Scientist: The target is 3-oxoacyl-[acyl-carrier-protein] reductase, represented by this sequence: MNVIRPTRLVAPHMQAQKSGAIVNISTAWAFEPSAMFPTSAVFRAGLAAFTKLFTDSYAASNVRMNNVLPGWIDSLPATEERRDAVPMKRYGKAEEIAATIAFLVSDGAGYITGQNIRVDGGLMRSI

The starting binder is a nanobody, numbered sequentially along its chain: QLQLVESGGGLVQAGGSLRLSCTASGFTFQMGWFRQGPGKEREFVASILSIYDLTYYADSVKGRFTISRDNAKNTLYLQMNSLKSEDTAVYYCAALTGRRVVVGNGFDYWGKGTRVTVSS

Computed backbone of the complex, before any changes:
Amino acid sequence: MNVIRPTRLVAPHMQAQKSGAIVNISTAWAFEPSAMFPTSAVFRAGLAAFTKLFTDSYAASNVRMNNVLPGWIDSLPATEERRDAVPMKRYGKAEEIAATIAFLVSDGAGYITGQNIRVDGGLMRSI
Amino acid sequence: QLQLVESGGGLVQAGGSLRLSCTASGFTFQMGWFRQGPGKEREFVASILSIYDLTYYADSVKGRFTISRDNAKNTLYLQMNSLKSEDTAVYYCAALTGRRVVVGNGFDYWGKGTRVTVSS
């Protein structure tokens, strides 16, 4: 219960302020489960559903929640197989994930909420 | 329970510098500094993520304050330069342990605070 319970404790404060942005760090495999990550995929798909329900409850108060779904990032061990599987033919940089998070919590993303945003170089096939 | 212990507060003359520290008793995903001045609401100062080195600053402190962390020591720092009387406040360390980033007043864990007084 590592997202739902803390969110219930802090969301009323954001609601009273009529402002707030939350970005959860999920995984690109949330919608394309892999034998490598079966338990993680189940929990992260649940997070995607929770994020939509959160939006239903708090968006009218200008409180936003989105998920970032990284693929292969340069903080992980690199293999040629993994790199070649990515359409962009490279690992993502940690800075690219950070830039996406920074955008999603900024005023420029003010109409983006309830979303699951892949940052994976095109790796995942699902839409 | 995660515990956060601030240190480094004190009295300093306007234009001076001060460095705050906050030691966490366990893993944190995001840490930050907030402050509460006399008669004011608690306000955001700066925050940093543990894994992307992504920093955020309030406009009132940009260019004067630098947030950093030492992951090996579980310690957060706030280097405060060019201090002004408006910076007088109790400074609170705050943290999140889940894999999420919050902007606004949504941190889960809070220290007891350290007082900074900037004299003119």
């Amino acid at each position: 219960m590592n997202v739902i319970r803390p969110t219930r404790l802090v969301a009323p404060h954001m609601q009273a302020q009529k402002s707030g942005a939350i970005v959860n760090i999920s995984t690109a495999w949330a919608f394309e489960p892999s034998a490598m990550f079966p338990t993680s995929a189940v929990f992260r798909a649940g997070l995607a559903a929770f994020t939509k329900l959160f939006t239903d409850s708090y968006a009218a108060s200008n409180v936003r929640m989105n998920n970032v779904l990284p693929g292969w990032i340069d903080s992980l061990p690199a293999t040629e197989e993994r790199r070649d599987a990515v359409p962009m033919k490279r690992y993502g940089k940690a800075e690219e994930i950070a830039a996406t998070i920074a955008f999603l919590v900024s005023d420029g993303a003010g109409y983006i909420t309830g979303q699951n945003i892949r940052v994976d170089g095109g790796l995942m096939r699902s839409i | 329970q995660l515990q956060l212990v601030e240190s480094g507060g004190g009295l300093v003359q306007a234009g001076g510098s001060l460095r705050l520290s906050c030691t966490a008793s366990g893993f944190t995903f995001q840490m930050g500094w907030f402050r509460q001045g006399p008669g004011k609401e608690r306000e955001f100062v700066a925050s940093i993520l543990s894994i992307y080195d992504l920093t955020y600053y309030a406009d009132s402190v940009k260019g004067r304050f630098t947030i950093s962390r030492d992951n090996a020591k579980n310690t957060l720092y706030l280097q405060m330069n060019s201090l002004k009387s408006e910076d007088t406040a109790v400074y609170y360390c705050a943290a999140l342990t889940g894999r999420r980033v919050v902007v606004g007043n949504g941190f889960d864990y809070w220290g007891k605070g350290t007082r900074v007084t900037v004299s003119s």

Where is the site?

Colleague: It centres on the target's strand from Gly20 to Ile25, with helical residues such as Met14, Ile101 and Val105 nearby, and a loop bearing Trp29 and Pro33. The structures are models, so every effect on binding is computed rather than measured.

Scientist: What happens with valine in place of the binder's Leu96 and leucine in place of Gly106?

Colleague: This variant is a better predicted binder and becomes the template for further edits. The starting design has no reliable placement, but now Leu106 rests against target Val10, Met14, Gly20, Ala21 and Ile22, while Val96 makes no consistent contact. Leucine plausibly covers a greasy patch that glycine cannot, though the edits' effects are not separated.

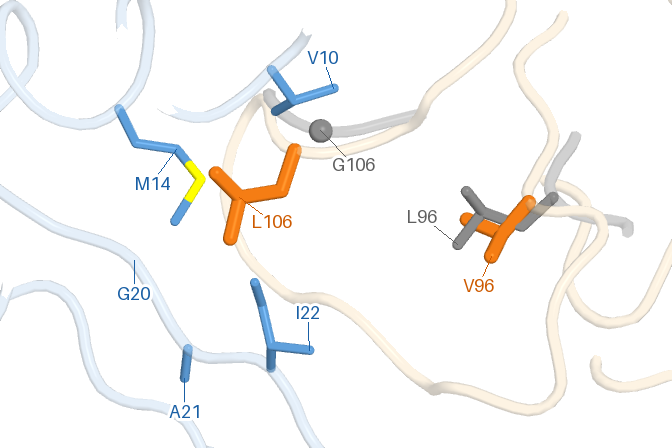
Leucine in place of Gly106 and valine in place of Leu96, with old side chains gray, new ones orange, and target residues including Met14 and Ile22 blue. Each close-up shows one of several predicted models, with close polar atoms joined by dashes; the text follows the consensus of the predictions, so the two can differ.

Scientist: And arginine in place of Phe29?

Colleague: Predicted binding is weaker. Phenylalanine lies against target Ile25, whereas arginine finds no lasting partner. A charged side chain is probably a poor substitute at this nonpolar contact.

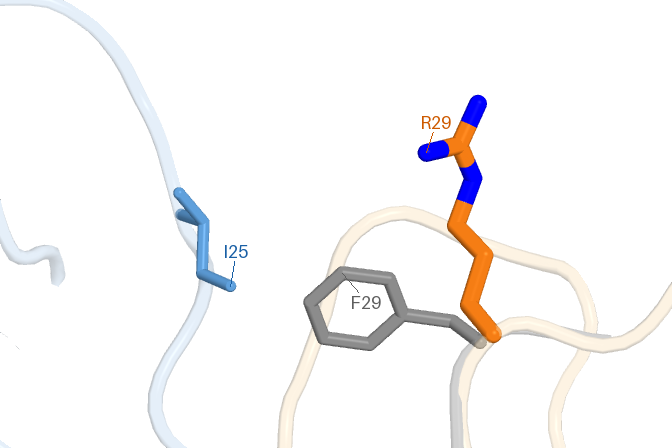
Arginine in place of Phe29, shown with target Ile25.

Scientist: What about phenylalanine in place of Arg99, with arginine in place of Asn105?

Colleague: The pair is expected to reduce affinity. Position 99 keeps its backbone hydrogen bond to target Ile25, but its packing moves from Ile25 to Thr27. Arg105 only grazes target Gln17, where asparagine sat snugly, and the binder shifts. Either edit could be responsible.

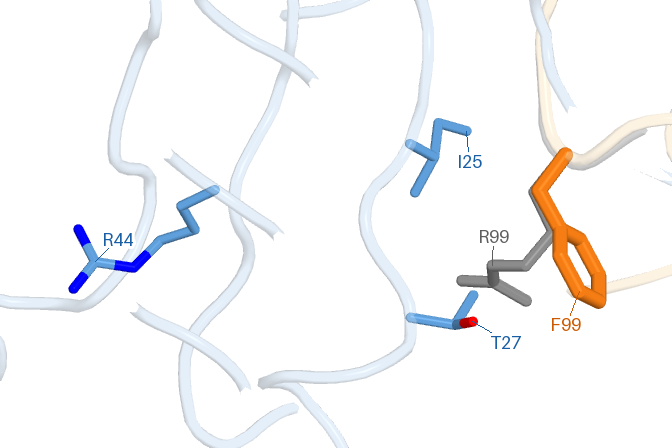
Phenylalanine in place of Arg99, with target Ile25, Thr27 and Arg44.

Scientist: Proline in place of Tyr52, plus asparagine in place of Gly98?

Colleague: That is a far poorer predicted binder, with no dependable pose. In the template, Tyr52 leans on target Ala94, Ile97 and Ile101, while Gly98 has no stable contact. Losing the ring's packing may matter, as may restricting the backbone by adding proline or removing glycine.

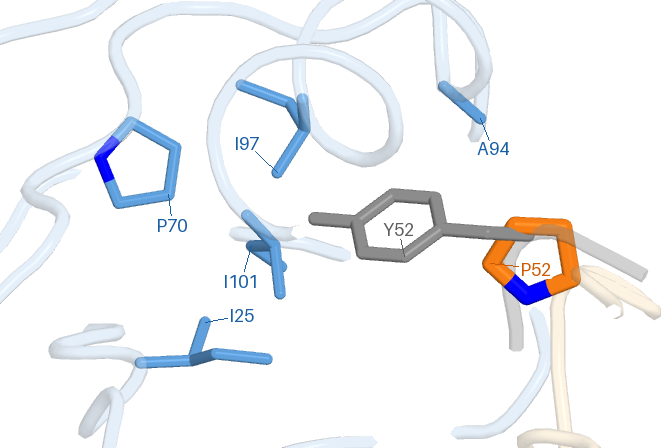
Proline in place of Tyr52, with target Ala94, Ile97 and Ile101.

Scientist: Suppose we put isoleucine in place of Leu49, leucine in place of Tyr52 and proline in place of Arg99?

Colleague: This variant is predicted to bind more tightly, and all three edits enter the template. Position 49 still lacks a regular partner, and Leu52 only brushes the target. Pro99 retains the backbone bond to target Ile25 but packs against Trp29 instead. As the pose shifts, binder Phe29, Ile51 and Leu106 gain contacts with target Trp29, Pro33 and Val63, respectively. Proline may stiffen the loop in a useful shape, but no single edit can claim the credit.

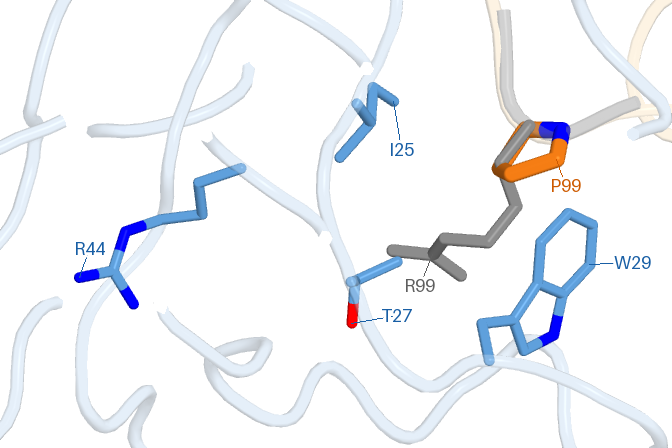
Proline in place of Arg99, with target Ile25, Thr27 and Trp29.

Scientist: How does leucine in place of Val103 fare?

Colleague: Predicted binding is much weaker. Both residues form a backbone hydrogen bond with target Ala21 and touch target Val105, but the binder moves and its Ile51 leaves target Pro33. The longer side chain may fit only by displacing the binder.

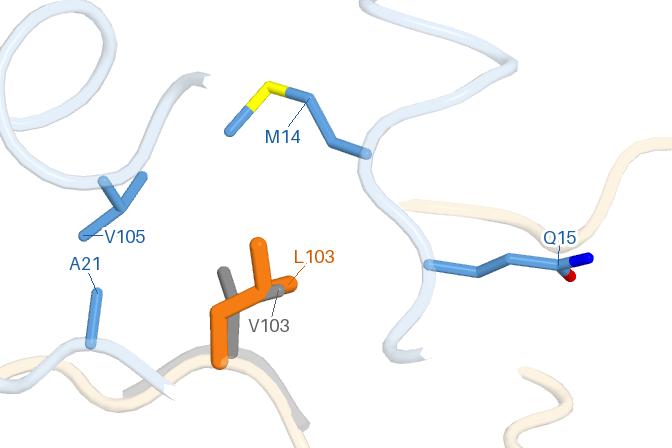
Leucine in place of Val103, with target Ala21 and Val105, and the old binder laid onto the new pose.

Scientist: Tyrosine in place of Asp108?

Colleague: It is expected to reduce affinity sharply. Aspartate has no persistent contact, while tyrosine reaches target Leu9 and Val10. Binder Arg100 trades packing for a hydrogen bond at target Asn24, Phe29 loses target Trp29, and Leu106 loses target Ala21. The new contacts apparently do not repay those losses.

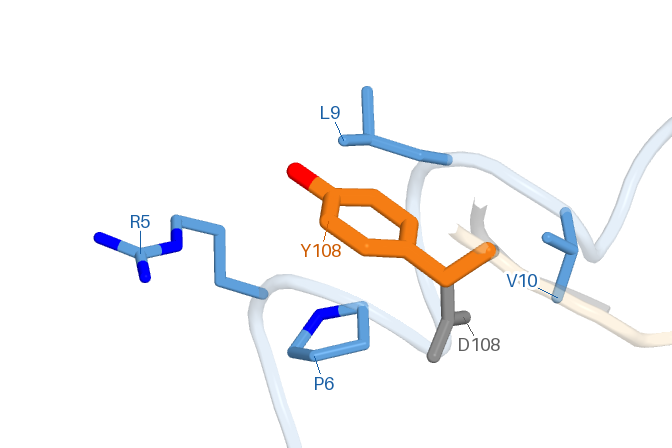
Tyrosine in place of Asp108, with target Leu9 and Val10.

Scientist: What does isoleucine in place of Val101 do?

Colleague: The variant is predicted to bind far more weakly. It keeps the backbone bond to target Val23 and the packing against target Ile101, and even adds target Ile25. The contacts don't explain the drop, though crowding is possible.

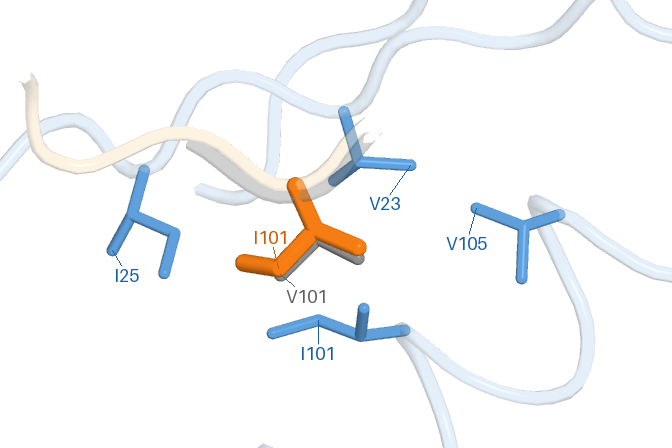
Isoleucine in place of Val101, with target Val23, Ile25 and Ile101.

Scientist: And isoleucine in place of Phe29?

Colleague: That gives a much poorer predicted binder. Isoleucine keeps target Trp29 but loses Ile25. Binder Leu52 and Leu54 gain helix contacts, yet Ile51 loses target Pro33, and Leu106 loses target Ala21 and Ile22. The ring seems to span a gap that isoleucine cannot.

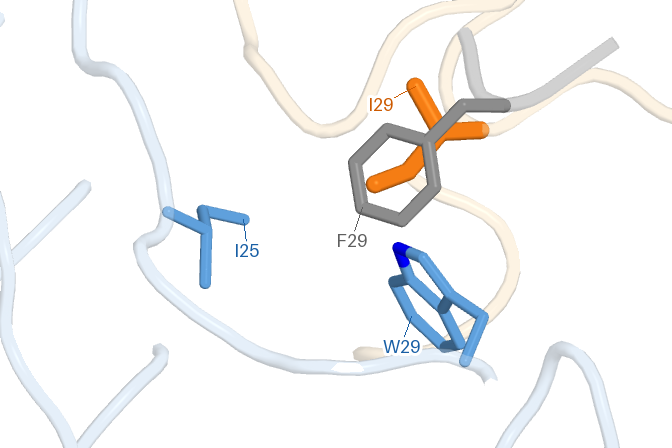
Isoleucine in place of Phe29, with target Ile25 and Trp29.

Scientist: What of histidine in place of Tyr56, aspartate in place of Gly104 and glutamate in place of Asp108?

Colleague: Together they are expected to reduce affinity greatly. Positions 56 and 104 lose their faint contacts, while Glu108 reaches target Pro6 and Val10, and packing around binder Ile51 and Leu52 rearranges. Backbone hydrogen bonds disappear between Val103 and target Ala21, and between Asn105 and target Gln17. That suggests a loosened loop, without showing which edit causes it.

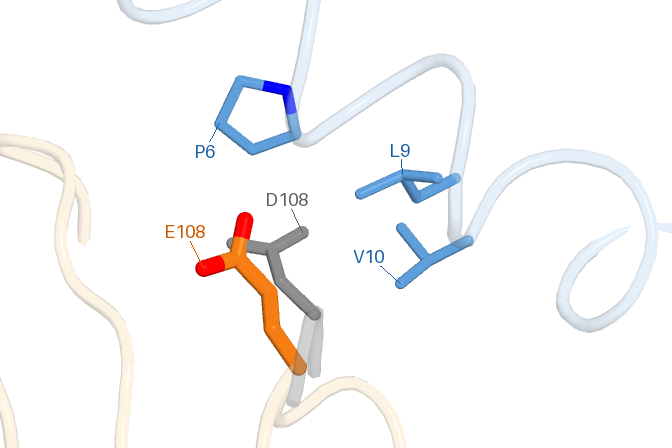
Glutamate in place of Asp108, with target Pro6, Leu9 and Val10.

Scientist: Arginine in place of Ile51?

Colleague: Predicted binding is stronger, so Arg51 joins the template. Isoleucine touches target Pro33 and Ser34, and arginine only Pro33, so the contacts don't account for the gain. Attraction to nearby target Glu32 is conceivable, but no salt bridge is seen.

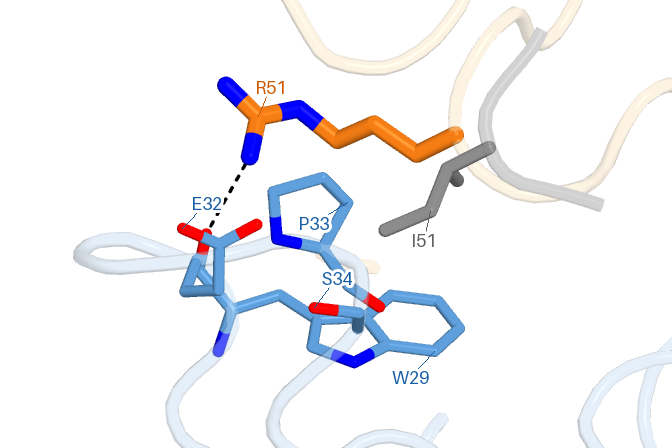
Arginine in place of Ile51, with target Glu32, Pro33 and Ser34.

Scientist: How about leucine in place of Val101?

Colleague: It is a far poorer predicted binder and cannot be placed with confidence. Valine pairs with target Val23 through its backbone and rests on target Ile101. Since isoleucine also fares badly, there may be room for nothing larger.

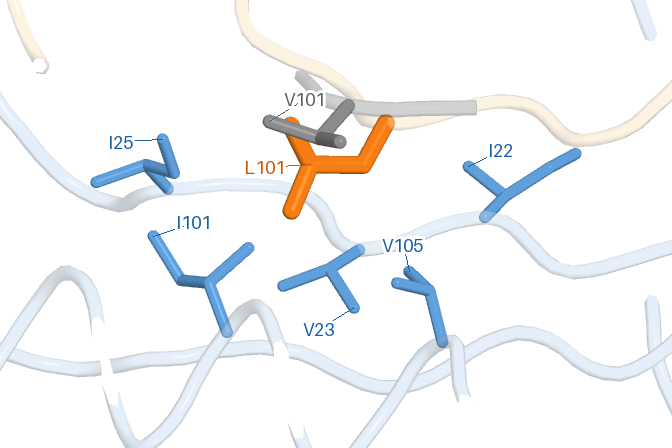
Leucine in place of Val101, laid onto the earlier design's pose, with target Val23 and Ile101.

Scientist: Leucine in place of Arg100, together with glutamine in place of Leu106?

Colleague: Predicted binding is much weaker, and no reliable pose remains. In the template, Arg100 lies against target Asn24, and Leu106 nestles among target Met14, Gln17, Gly20, Ala21, Ile22 and Val63. A polar amide probably suits that largely nonpolar patch poorly, though losing arginine could also contribute.

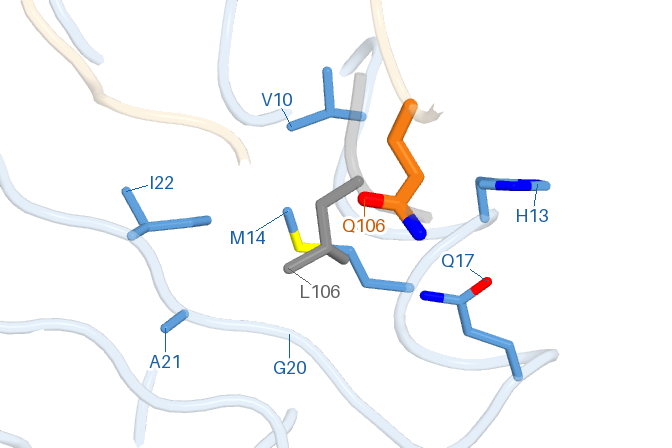
Glutamine in place of Leu106, with target Met14, Gln17 and Ile22.

Scientist: What follows from serine in place of Arg51 and aspartate in place of Pro99?

Colleague: The variant is predicted to bind much more weakly. Serine gives up the contact with target Pro33. Asp99 preserves the backbone bond to target Ile25, but Asn105 loses its bond to target Gln17. Shorter reach at 51, or added charge and flexibility at 99, could be the cause.

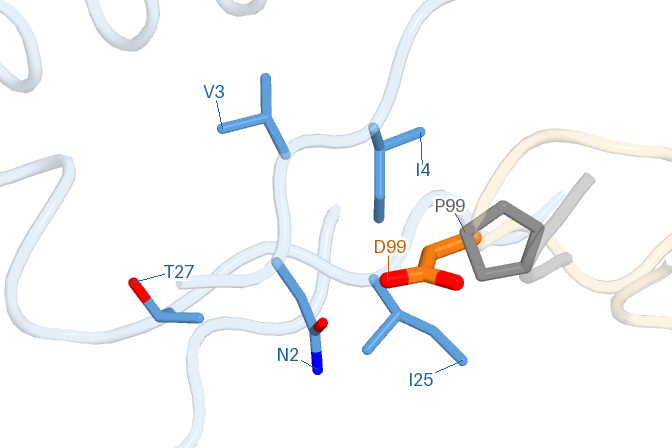
Aspartate in place of Pro99, with target Ile25 and Thr27.

Scientist: And leucine in place of Phe29?

Colleague: This edit is expected to reduce affinity substantially. Leucine meets target Ala30 instead of Ile25 and Trp29. Although Pro99 gains target Phe31, Arg100 comes away from target Asn24 and Asn105 loses its bond to target Gln17. Hydrophobicity alone seems insufficient at position 29.

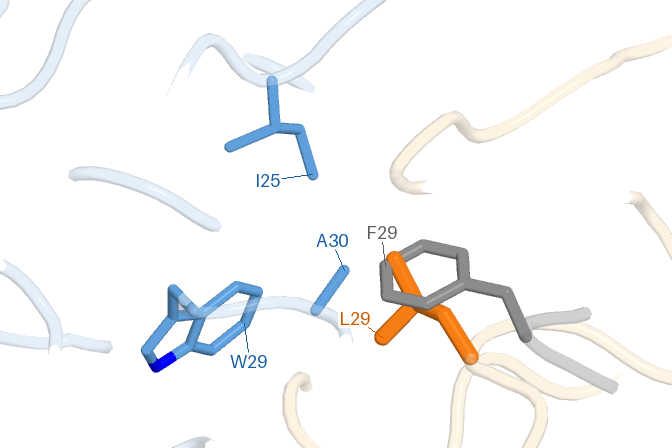
Leucine in place of Phe29, with target Ile25, Trp29 and Ala30.

Scientist: Tyrosine in place of Arg100?

Colleague: Predicted binding is far weaker. Both side chains lie against target Asn24, so the contacts offer no explanation. Arginine's charge or flexibility may matter.

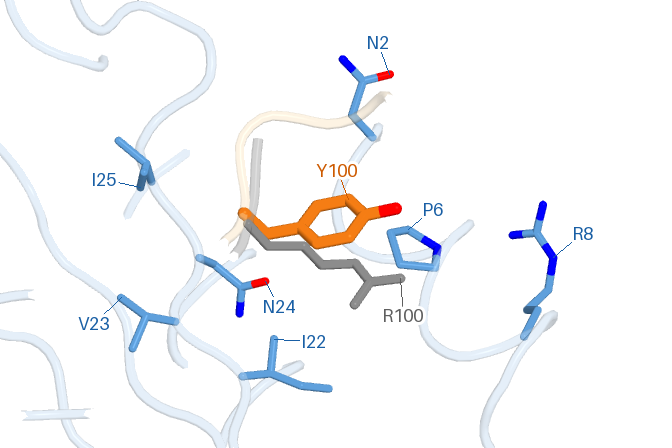
Tyrosine in place of Arg100, with target Ile22 and Asn24.

Scientist: What about tyrosine in place of Thr97?

Colleague: It makes a much poorer predicted binder. Threonine has no consistent contact, whereas tyrosine hydrogen-bonds to target Asn2 and packs against it and Pro6. Binder Leu54, Tyr56 and Pro99 also gain contacts, while Leu106 loses target Ala21. That loss hardly explains so large a drop, but added contacts clearly do not guarantee stronger predicted binding.

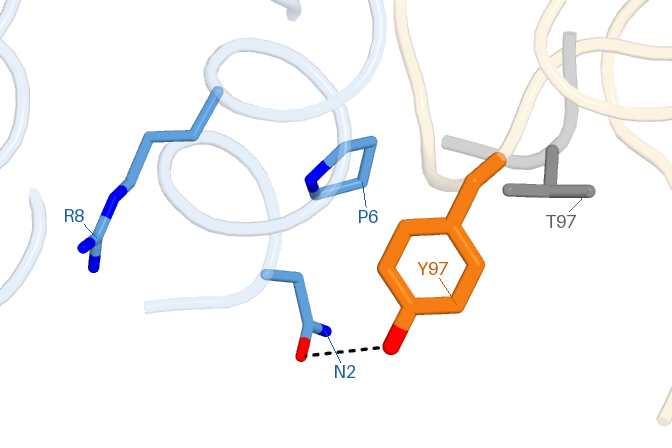
Tyrosine in place of Thr97, with target Asn2, Pro6 and Arg8.

Scientist: Which design comes out best overall?

Colleague: The template carrying Ile49, Arg51, Leu52, Val96, Pro99 and Leu106. It is predicted to bind far more tightly than the start, with moderate confidence in its interface. Its sequence is: QLQLVESGGGLVQAGGSLRLSCTASGFTFQMGWFRQGPGKEREFVASIISRLDLTYYADSVKGRFTISRDNAKNTLYLQMNSLKSEDTAVYYCAAVTGPRVVVGNLFDYWGKGTRVTVSS

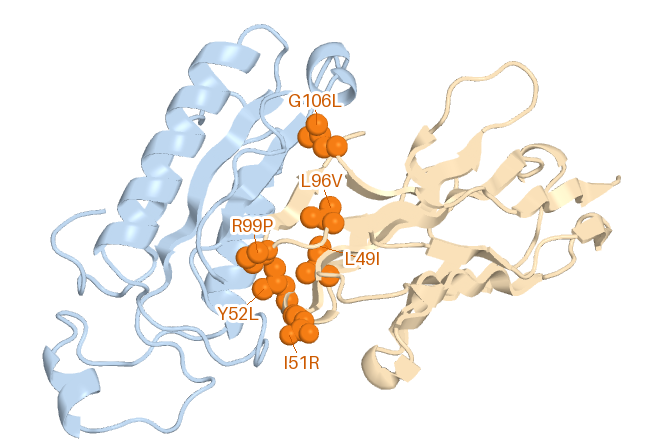
The final complex, with the target pale blue, the binder pale orange and side chains that differ from the start as orange spheres.

Scientist: So what does this target want from a binder?

Colleague: The predictions favor a loop running along the target's strand, with binder Pro99, Val101 and Val103 making backbone hydrogen bonds to target Ile25, Val23 and Ala21, respectively. Binder Val102 adds packing against target Ile22, and Asn105 a backbone bond to target Gln17.

For binder side chains, they favor compact valines at 101 and 103, leucine at 106 for the patch around target Met14, and phenylalanine at 29 bridging target Ile25 and Trp29. Arginine is preferred at 51 and 100, while Leu52 and Leu54 meet the target's helix. Support for Leu52, Pro99 and Leu106 comes only from combined edits.

They argue against enlarging those valines, replacing the ring at 29, or putting tyrosine at 97, 100 or 108, even where it makes new contacts.